# Mutating an antibody Fv against a Kribbella STAS domain-containing protein

Target sequence, possibly a single domain of the Kribbella protein: MTILEHEMSGQVADPGVRLERAGARVRIVVTTQLTEEVSAAVRELLVDACDRRTRCVVIALEAGLGPVGHEVLPHVLDVAERRCWSASCHLEVTASDPEVLELLASLGF

Starting antibody Fv: VH: QVQLQQSGADLVRPGASVKLSCTASGFLITYYYMHWVKQRPEQGLEWIGRIFPYDGDTKYAPKFQDKATLTADTSSNTAYLQLSSLTSEDTAVYYCGRGKGLGSWGQGTTLTVSS VL: DIVMTQSQKLMSTSVGDRVSITCKASQIIDDDLAWYQQKPGQSPKPLIYLADVRYTGVPDRFTGSGSGTDFTLTINNVQSDDLADYFCLQTSSYPYTFGAGTKLELK

Here is the predicted structure of the unmutated complex.
Amino acid sequence: MTILEHEMSGQVADPGVRLERAGARVRIVVTTQLTEEVSAAVRELLVDACDRRTRCVVIALEAGLGPVGHEVLPHVLDVAERRCWSASCHLEVTASDPEVLELLASLGF
Amino acid sequence: QVQLQQSGADLVRPGASVKLSCTASGFLITYYYMHWVKQRPEQGLEWIGRIFPYDGDTKYAPKFQDKATLTADTSSNTAYLQLSSLTSEDTAVYYCGRGKGLGSWGQGTTLTVSS
Amino acid sequence: DIVMTQSQKLMSTSVGDRVSITCKASQIIDDDLAWYQQKPGQSPKPLIYLADVRYTGVPDRFTGSGSGTDFTLTINNVQSDDLADYFCLQTSSYPYTFGAGTKLELK
């Protein structure tokens, strides 16, 4: 163990979803393709994440879209915008997969 | 899969205290608000309070402020509701729930306070 | 405290009908409203959160609508399995408060 032995690693919140917290910043990390079940779990976590203790929410999409990603990602982003707007929370969405990045751009992200 | 398993039914005397438990599987309670709800036939559903187990932050409904104590043990993935100075008014079914939307509920614990 | 009023305590319906159950908040709660179904001897089953978002596994014949103070749970094509008590919950401000419930029964 290096001198950084207590690095913040995500806790598994639901299958395919990890939650990472650093102060008022919450990261919801999607580790698998975005299925209907994973999308539902992320939406539930967004409801909890955007309360008075949180100032920034990050949705990190680590995998590709999968067969239903074009259908479900807009629903995740809709809930995220509604919750973060009402809670005055900054919303960030990150991804590395080119197809995911293209979809995000088309949705204004 | 998400599951909340509550402790079994309890019969207690007036004036005693009781500690009800709610153990989670399929997720870690650390990063979720955990809620407690009381149900009686004549009074309906009443929100008792919630805890954020990460830092132990609690919030209570005013009528339960001096009755209920919420705690959590993240190492056992268990939330607790302690009720003190029990009276017959505390006879009810008690539920734990996950998240602000209460999207997962325990099966309920029946508490009977009888002299 | 925010009072959640379900003005109909009991509603009678027939299989196949459309039923609308209402819930009114005593002050603005935006979309911080959830709906639950409860059958005798069971814990509440979550149906809707954020006024109009279905929980996973909830049939699409259940729809939520409304914002602000006036909310509606609509059940299209009522099935015999839908006969239950229905409660709303506001989570806009502490303490969270439930409606008194609406019982749905067959004619």

The site on the target includes helical residues from Ala40 to Asp48 and from Val79 to Ser86, loop residues Gln11 to Asp14 and Asp51 to Arg53, and the strand residue Leu19. All structures and binding effects described here are computed, and none is measured.

Binder residues are marked VH or VL, and unmarked residues belong to the target. Numbering is sequential along each chain. Each round mutates the best design so far, called the reference, and is compared with it.

## Round 1: VH Tyr31 to Phe and VH Phe52 to His

VH Tyr31 in CDR-H1 rests on Leu19, and VH Phe52 in CDR-H2 lies against Arg21. What happens when they become Phe and His?

Result: The pair is predicted to be beneficial and enters the reference. VH Phe31 keeps the Leu19 contact, VH His52 grazes Arg21, Asp51 and Arg53, and VH Tyr32 gains contact with Asp48. Histidine may suit these charged neighbors, but either mutation could be responsible.

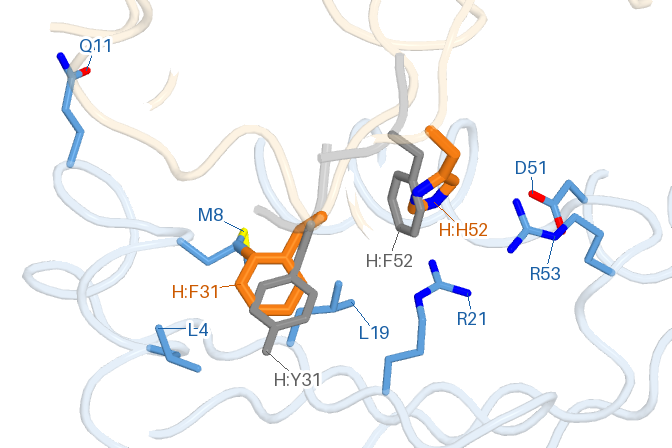
VH Tyr31 to Phe and VH Phe52 to His with Leu19, Arg21, Asp51 and Arg53, showing old side chains in gray, new ones in orange and target residues in blue. These views use one predicted model apiece and draw its polar contacts as dashes; the text goes by what most predictions agree on, which may be fewer bonds.

## Round 2: VL Asp32 to Glu and VL Ser92 to Lys

VL Asp32 in CDR-L1 forms a salt bridge with Arg83, while VL Ser92 in CDR-L3 has no lasting contact. How do Glu and Lys compare?

Result: Predicted binding is improved, and both are carried forward. VL Glu32 keeps the bridge, VL Lys92 finds no regular partner, and VL Tyr49 gains a hydrogen bond to Arg43. The longer acid may reach Arg83 more comfortably, though its effect is not isolated.

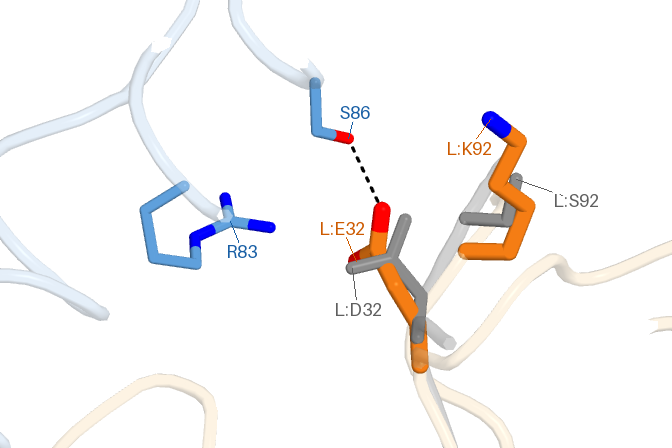
VL Asp32 to Glu and VL Ser92 to Lys, with Arg83 and Ser86.

## Round 3: VH Tyr54 to Phe and VL Leu50 to Phe

VH Tyr54 in CDR-H2 touches Met8. VL Leu50 in CDR-L2 sits against Val47 and Arg83 and has a backbone hydrogen bond with Arg82. What if both become Phe?

Result: The variant is predicted to bind far worse and is dropped. These contacts persist, VL Phe50 adds Val79, and VH Lys100 now leans on Arg83, so the contacts do not readily explain the loss.

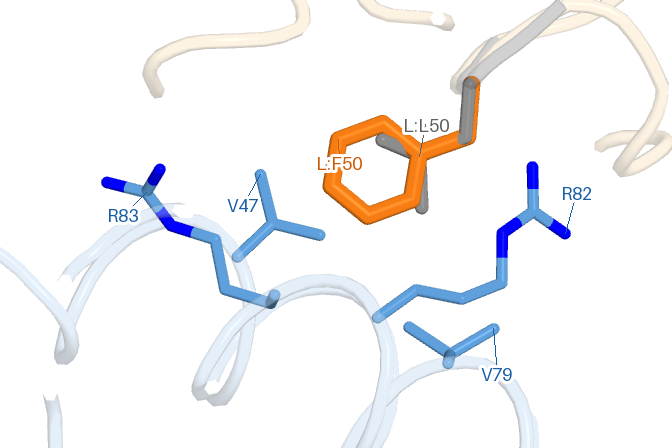
VL Leu50 to Phe, with Val47, Val79, Arg82 and Arg83.

## Round 4: VH Gly101 to Thr and VL Glu32 to Asn

VH Gly101 in CDR-H3 brushes Val47, and VL Glu32 pairs with Arg83. What do Thr and Asn do in their places?

Result: The modelled interaction gets weaker, and the reference stands. VH Thr101 still only brushes Val47, VL Asn32 hydrogen-bonds to Arg83, and VH Tyr33 loses its packing against Asp48. Trading a salt bridge for a neutral hydrogen bond is a plausible cost.

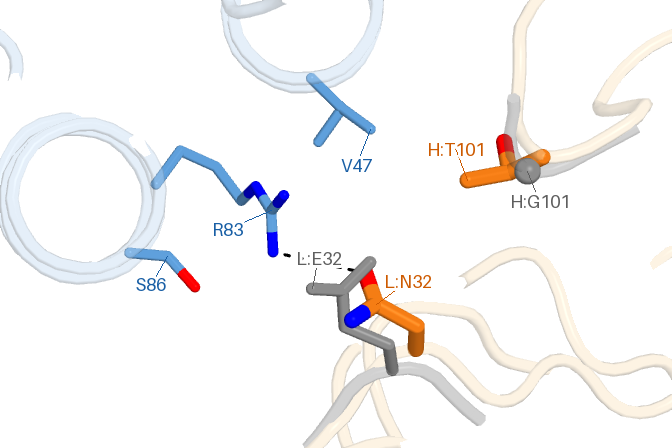
VL Glu32 to Asn and VH Gly101 to Thr, with Val47, Arg83 and Ser86.

## Round 5: VH Tyr32 to Pro and VH Tyr54 to Leu

VH Tyr32 in CDR-H1 hydrogen-bonds to Asp14 and lies against Leu45, while VH Tyr54 meets Met8. How does the design fare with Pro and Leu?

Result: This is computed to be strongly unfavorable, and neither is kept. VH Pro32 only skims Asp48, and VH Leu54 skims Arg53. The binder shifts, and VH Tyr33 exchanges its hydrogen bonds with Asp48 and Asp51 for one to the Arg52 backbone. Proline may distort CDR-H1 as well as removing the tyrosine's contacts.

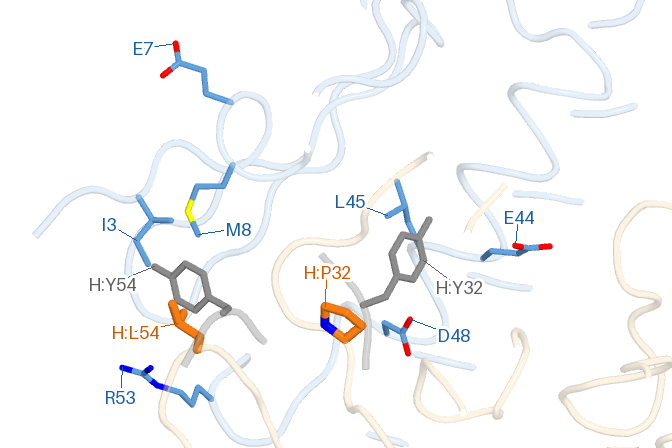
VH Tyr32 to Pro and VH Tyr54 to Leu, with Met8, Leu45, Asp48 and Arg53.

## Round 6: VH Leu28 to Val and VH Arg98 to Asp

VH Leu28 in CDR-H1 contacts Gln11, and VH Arg98 in CDR-H3 forms salt bridges with Asp14 and Glu44. What follows from changing them to Val and Asp?

Result: Predicted binding is greatly reduced, so the reference stays. No reliable bound arrangement emerges. The charge reversal is the likelier cause, since it would set an acid among target acids.

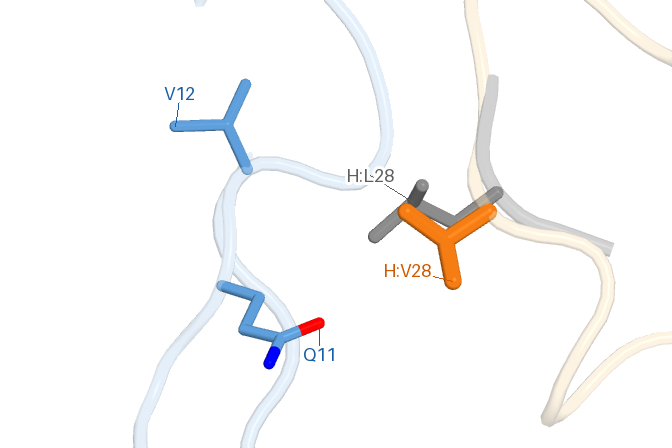
VH Leu28 to Val, laid onto the earlier design's pose, with Gln11 and Val12.

## Round 7: VL Tyr49 to Arg

The framework residue VL Tyr49 hydrogen-bonds to Arg43 and rests on Val47. What is the effect of Arg here?

Result: The mutation is predicted to be highly deleterious and is discarded. The binder can no longer be placed with confidence. Arginine probably repels Arg43 and offers Val47 a poorer surface than the ring does.

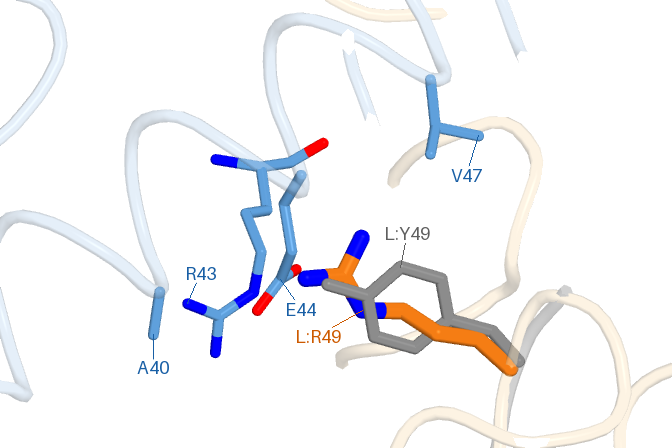
VL Tyr49 to Arg, laid onto the earlier design's pose, with Ala40, Arg43, Glu44 and Val47.

## Round 8: VL Glu32 to Phe and VL Tyr49 to Pro

VL Glu32 bridges to Arg83, and VL Tyr49 engages Arg43 and Val47. What happens with Phe and Pro, respectively?

Result: The modelled interaction gets much weaker, and the pair is set aside. The bound geometry is uncertain. Losing the salt bridge, losing the tyrosine or straining the framework with proline could each contribute.

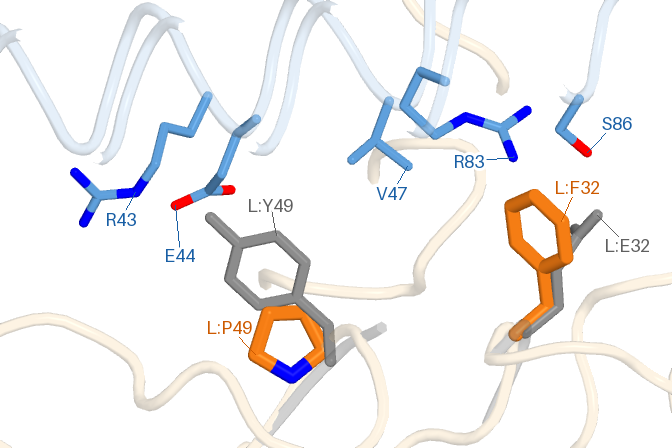
VL Tyr49 to Pro and VL Glu32 to Phe, laid onto the earlier design's pose, with Arg43, Val47 and Arg83.

## Round 9: VH His52 to Gly and VL Tyr55 to Glu

VH His52 lightly contacts Arg53, and VL Tyr55 in CDR-L2 lies against Glu44. How do Gly and Glu perform there?

Result: This variant is predicted to bind much worse and is not retained. It has no dependable placement on the target. VL Glu55 may repel Glu44, and glycine may loosen CDR-H2.

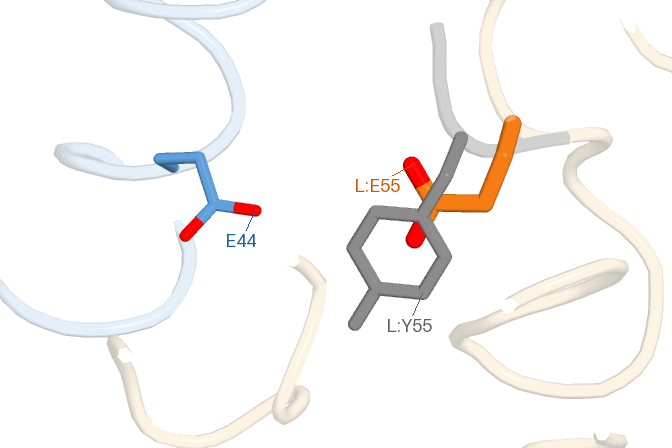
VL Tyr55 to Glu, with Glu44.

## Round 10: VL Tyr55 to Phe

VL Tyr55 rests against Glu44. What if it loses only its hydroxyl, becoming Phe?

Result: Predicted binding is essentially unchanged, and the reference keeps tyrosine. VL Phe55 touches Glu44 only faintly, yet the hydroxyl appears to contribute little.

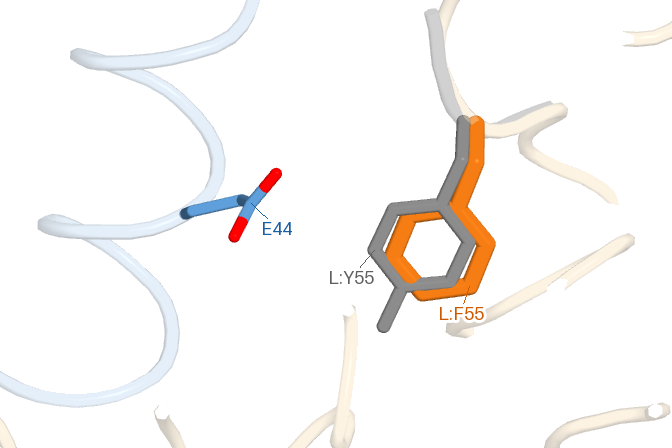
VL Tyr55 to Phe, with Glu44.

## Round 11: VH Lys100 to Glu

VH Lys100 in CDR-H3 contacts Val47, has a backbone hydrogen bond with Asp48 and sits near the similarly charged Arg83. What does reversing its charge with Glu do?

Result: The mutation is predicted to be roughly neutral and is not adopted. The binder shifts, with VH Glu100 touching Asp51 and forming a salt bridge with Arg52. VH Phe31 gains contacts with Ser9, Gly10 and Arg21, while VH Tyr33 loses its bonds to Asp48 and Asp51. These gains and losses may cancel.

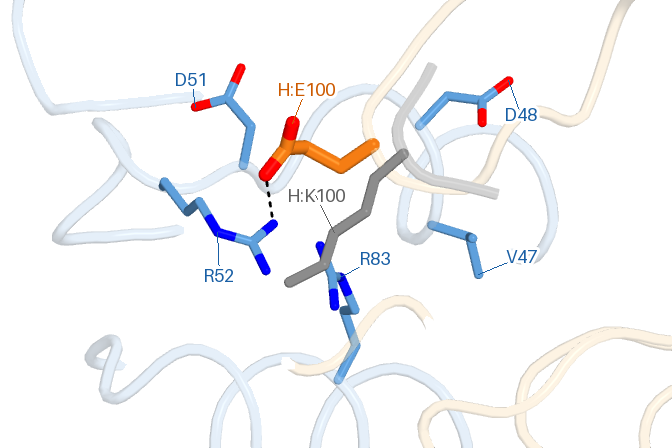
VH Lys100 to Glu, the old binder laid onto the new pose, with Val47, Asp48, Asp51, Arg52 and Arg83.

## Round 12: VH Tyr32 to Phe and VL Asp52 to Ser

VH Tyr32 hydrogen-bonds to Asp14 and touches Leu45, and VL Asp52 in CDR-L2 forms a salt bridge with Arg82. How do Phe and Ser compare?

Result: The pair is computed to be very unfavorable and is dropped. VH Phe32 packs against Val12, Leu45 and Asp48 without the Asp14 bond, and VL Ser52 hardly reaches Arg82. The lost polar interactions probably matter, though their shares cannot be separated.

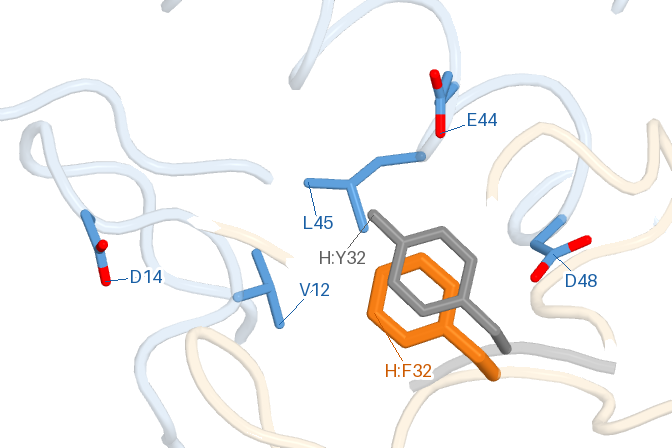
VH Tyr32 to Phe, with Val12, Asp14, Leu45 and Asp48.

## Round 13: VH Tyr33 to Leu and VL Tyr49 to Asp

VH Tyr33 in CDR-H1 hydrogen-bonds to Asp51 and holds Asp48 through packing and a backbone hydrogen bond. VL Tyr49 meets Arg43 and Val47. What if they become Leu and Asp?

Result: Predicted binding is sharply reduced, leaving the reference in place. The modelled complex is too uncertain to assign contacts. Aspartate could in principle pair with Arg43, but any such gain seems outweighed by removing both tyrosines.

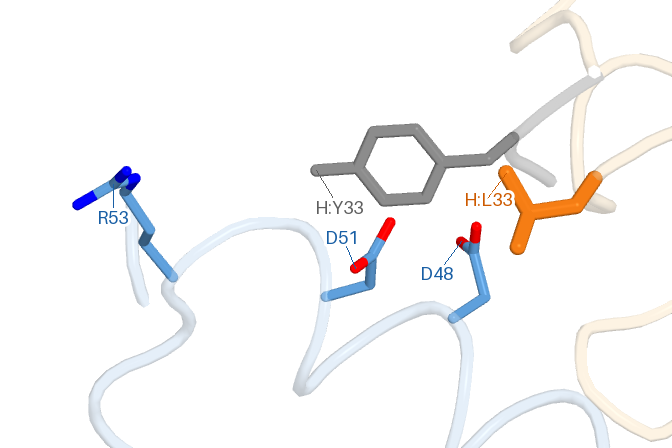
VH Tyr33 to Leu, with Asp48, Asp51 and Arg53.

## Round 14: VH Thr30 to Ile and VH Gly101 to Thr

VH Thr30 in CDR-H1 has no consistent target contact, and VH Gly101 grazes Val47. What comes of Ile and Thr at these positions?

Result: The modelled interaction gets stronger, and both join the reference. Neither gains a contact, while VH Lys100 settles against Arg83 and VH Tyr33 loses its packing against Asp48, so the cause is unclear. Since VH Thr101 is tolerated here, VL Asn32 looks the likelier liability in round 4.

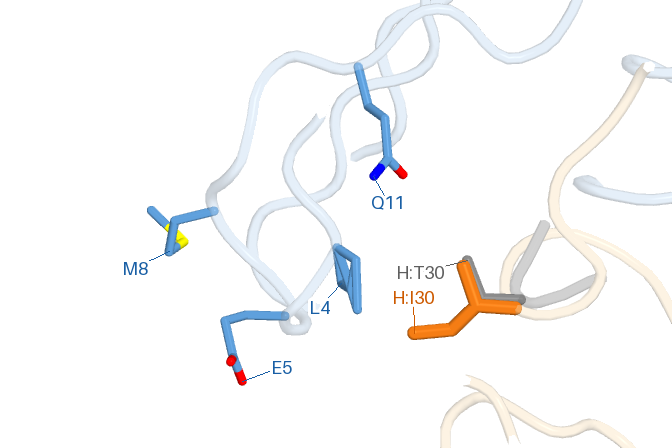
VH Thr30 to Ile, with Leu4, Glu5, Met8 and Gln11.

## Round 15: VL Val53 to Ala and VL Tyr55 to Asn

In CDR-L2, VL Val53 touches Val79 and VL Tyr55 touches Glu44. How do the smaller Ala and Asn fare?

Result: They are predicted to be strongly deleterious together and are discarded. Neither stays in contact with the target, although VL Leu50 picks up Val79 and VH Phe31 picks up Ala13. The new side chains are probably too short to reach the helices.

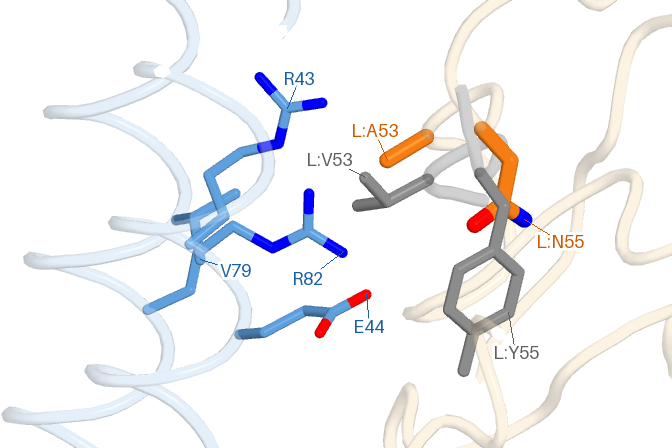
VL Val53 to Ala and VL Tyr55 to Asn, with Arg43, Glu44, Val79 and Arg82.

## Round 16: VH Tyr54 to Ser

In the current reference, VH Tyr54 makes only glancing contact with Arg53. What happens when it becomes Ser?

Result: The mutation is computed to be favorable and is carried forward. VH Ser54 hydrogen-bonds to Arg53, VH Asp57 gains a salt bridge with Arg52, and VH Tyr33 again packs against Asp48, though VL Tyr49 and VL Leu50 leave Val47. A small polar residue probably lets CDR-H2 fit the arginine-bearing loop more closely.

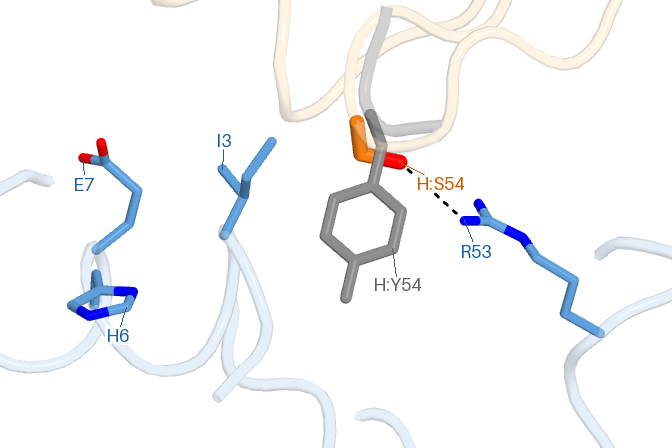
VH Tyr54 to Ser, with Ile3, His6, Glu7 and Arg53.

## Round 17: VH His52 to Phe and VH Ser54 to Tyr

VH His52 and VH Ser54 both hydrogen-bond to Arg53, and the histidine also packs against it. What does restoring the original Phe and Tyr do?

Result: The variant is predicted to bind far worse, so the reference holds. VH Phe52 skims Arg21, VH Tyr54 returns to Met8, and VH Asp55 loses its salt bridge with Arg53. Dismantling the polar network around Arg53 is the likely reason.

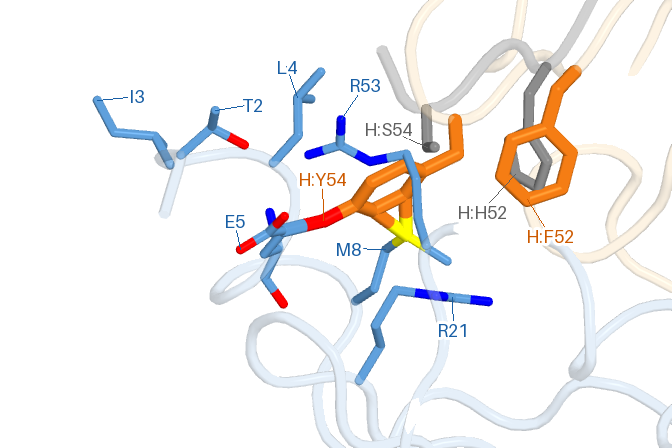
VH Ser54 to Tyr and VH His52 to Phe, with Met8, Arg21 and Arg53.

## The final design

The best design overall comes from round 16. It carries VH Thr30 to Ile, VH Tyr31 to Phe, VH Phe52 to His, VH Tyr54 to Ser, VH Gly101 to Thr, VL Asp32 to Glu and VL Ser92 to Lys. It is predicted to bind far better than the start, with a confidently modelled interface.

Final sequence: VH: QVQLQQSGADLVRPGASVKLSCTASGFLIIFYYMHWVKQRPEQGLEWIGRIHPSDGDTKYAPKFQDKATLTADTSSNTAYLQLSSLTSEDTAVYYCGRGKTLGSWGQGTTLTVSS VL: DIVMTQSQKLMSTSVGDRVSITCKASQIIDDELAWYQQKPGQSPKPLIYLADVRYTGVPDRFTGSGSGTDFTLTINNVQSDDLADYFCLQTKSYPYTFGAGTKLELK

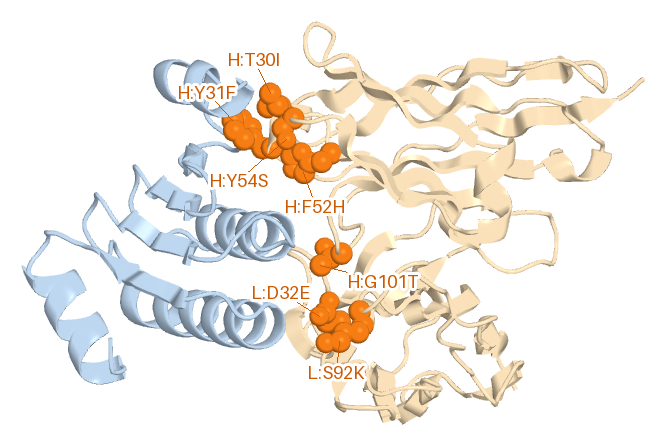
The whole final complex, with the target in pale blue, the binder in pale orange and side chains that differ from the start as orange spheres.

## What does this target want from a binder?

The predictions favor complementary charges across most of the site. VH Arg98 faces Asp14 and Glu44, while VL Asp31, VL Glu32 and VL Asp52 face Arg82 and Arg83. Around Arg52 and Arg53, they favor a polar CDR-H2, with VH Asp55 and VH Asp57 supplying salt bridges and VH His52 and the small VH Ser54 supplying hydrogen bonds.

They also favor hydrogen-bonding rings at VH Tyr32, VH Tyr33 and VL Tyr49, although only the last is tested alone. VH Phe31 and VL Val53 provide nonpolar contact with Leu19 and Val79, and either Tyr or Phe serves at VL position 55.

The predictions argue against Arg at VL position 49. On the less direct evidence of paired mutations, they also discourage acids facing Glu44, proline in place of interface tyrosines, Phe at VL position 50, shorter side chains at VL positions 53 and 55, and removal of the acids that meet Arg82 and Arg83.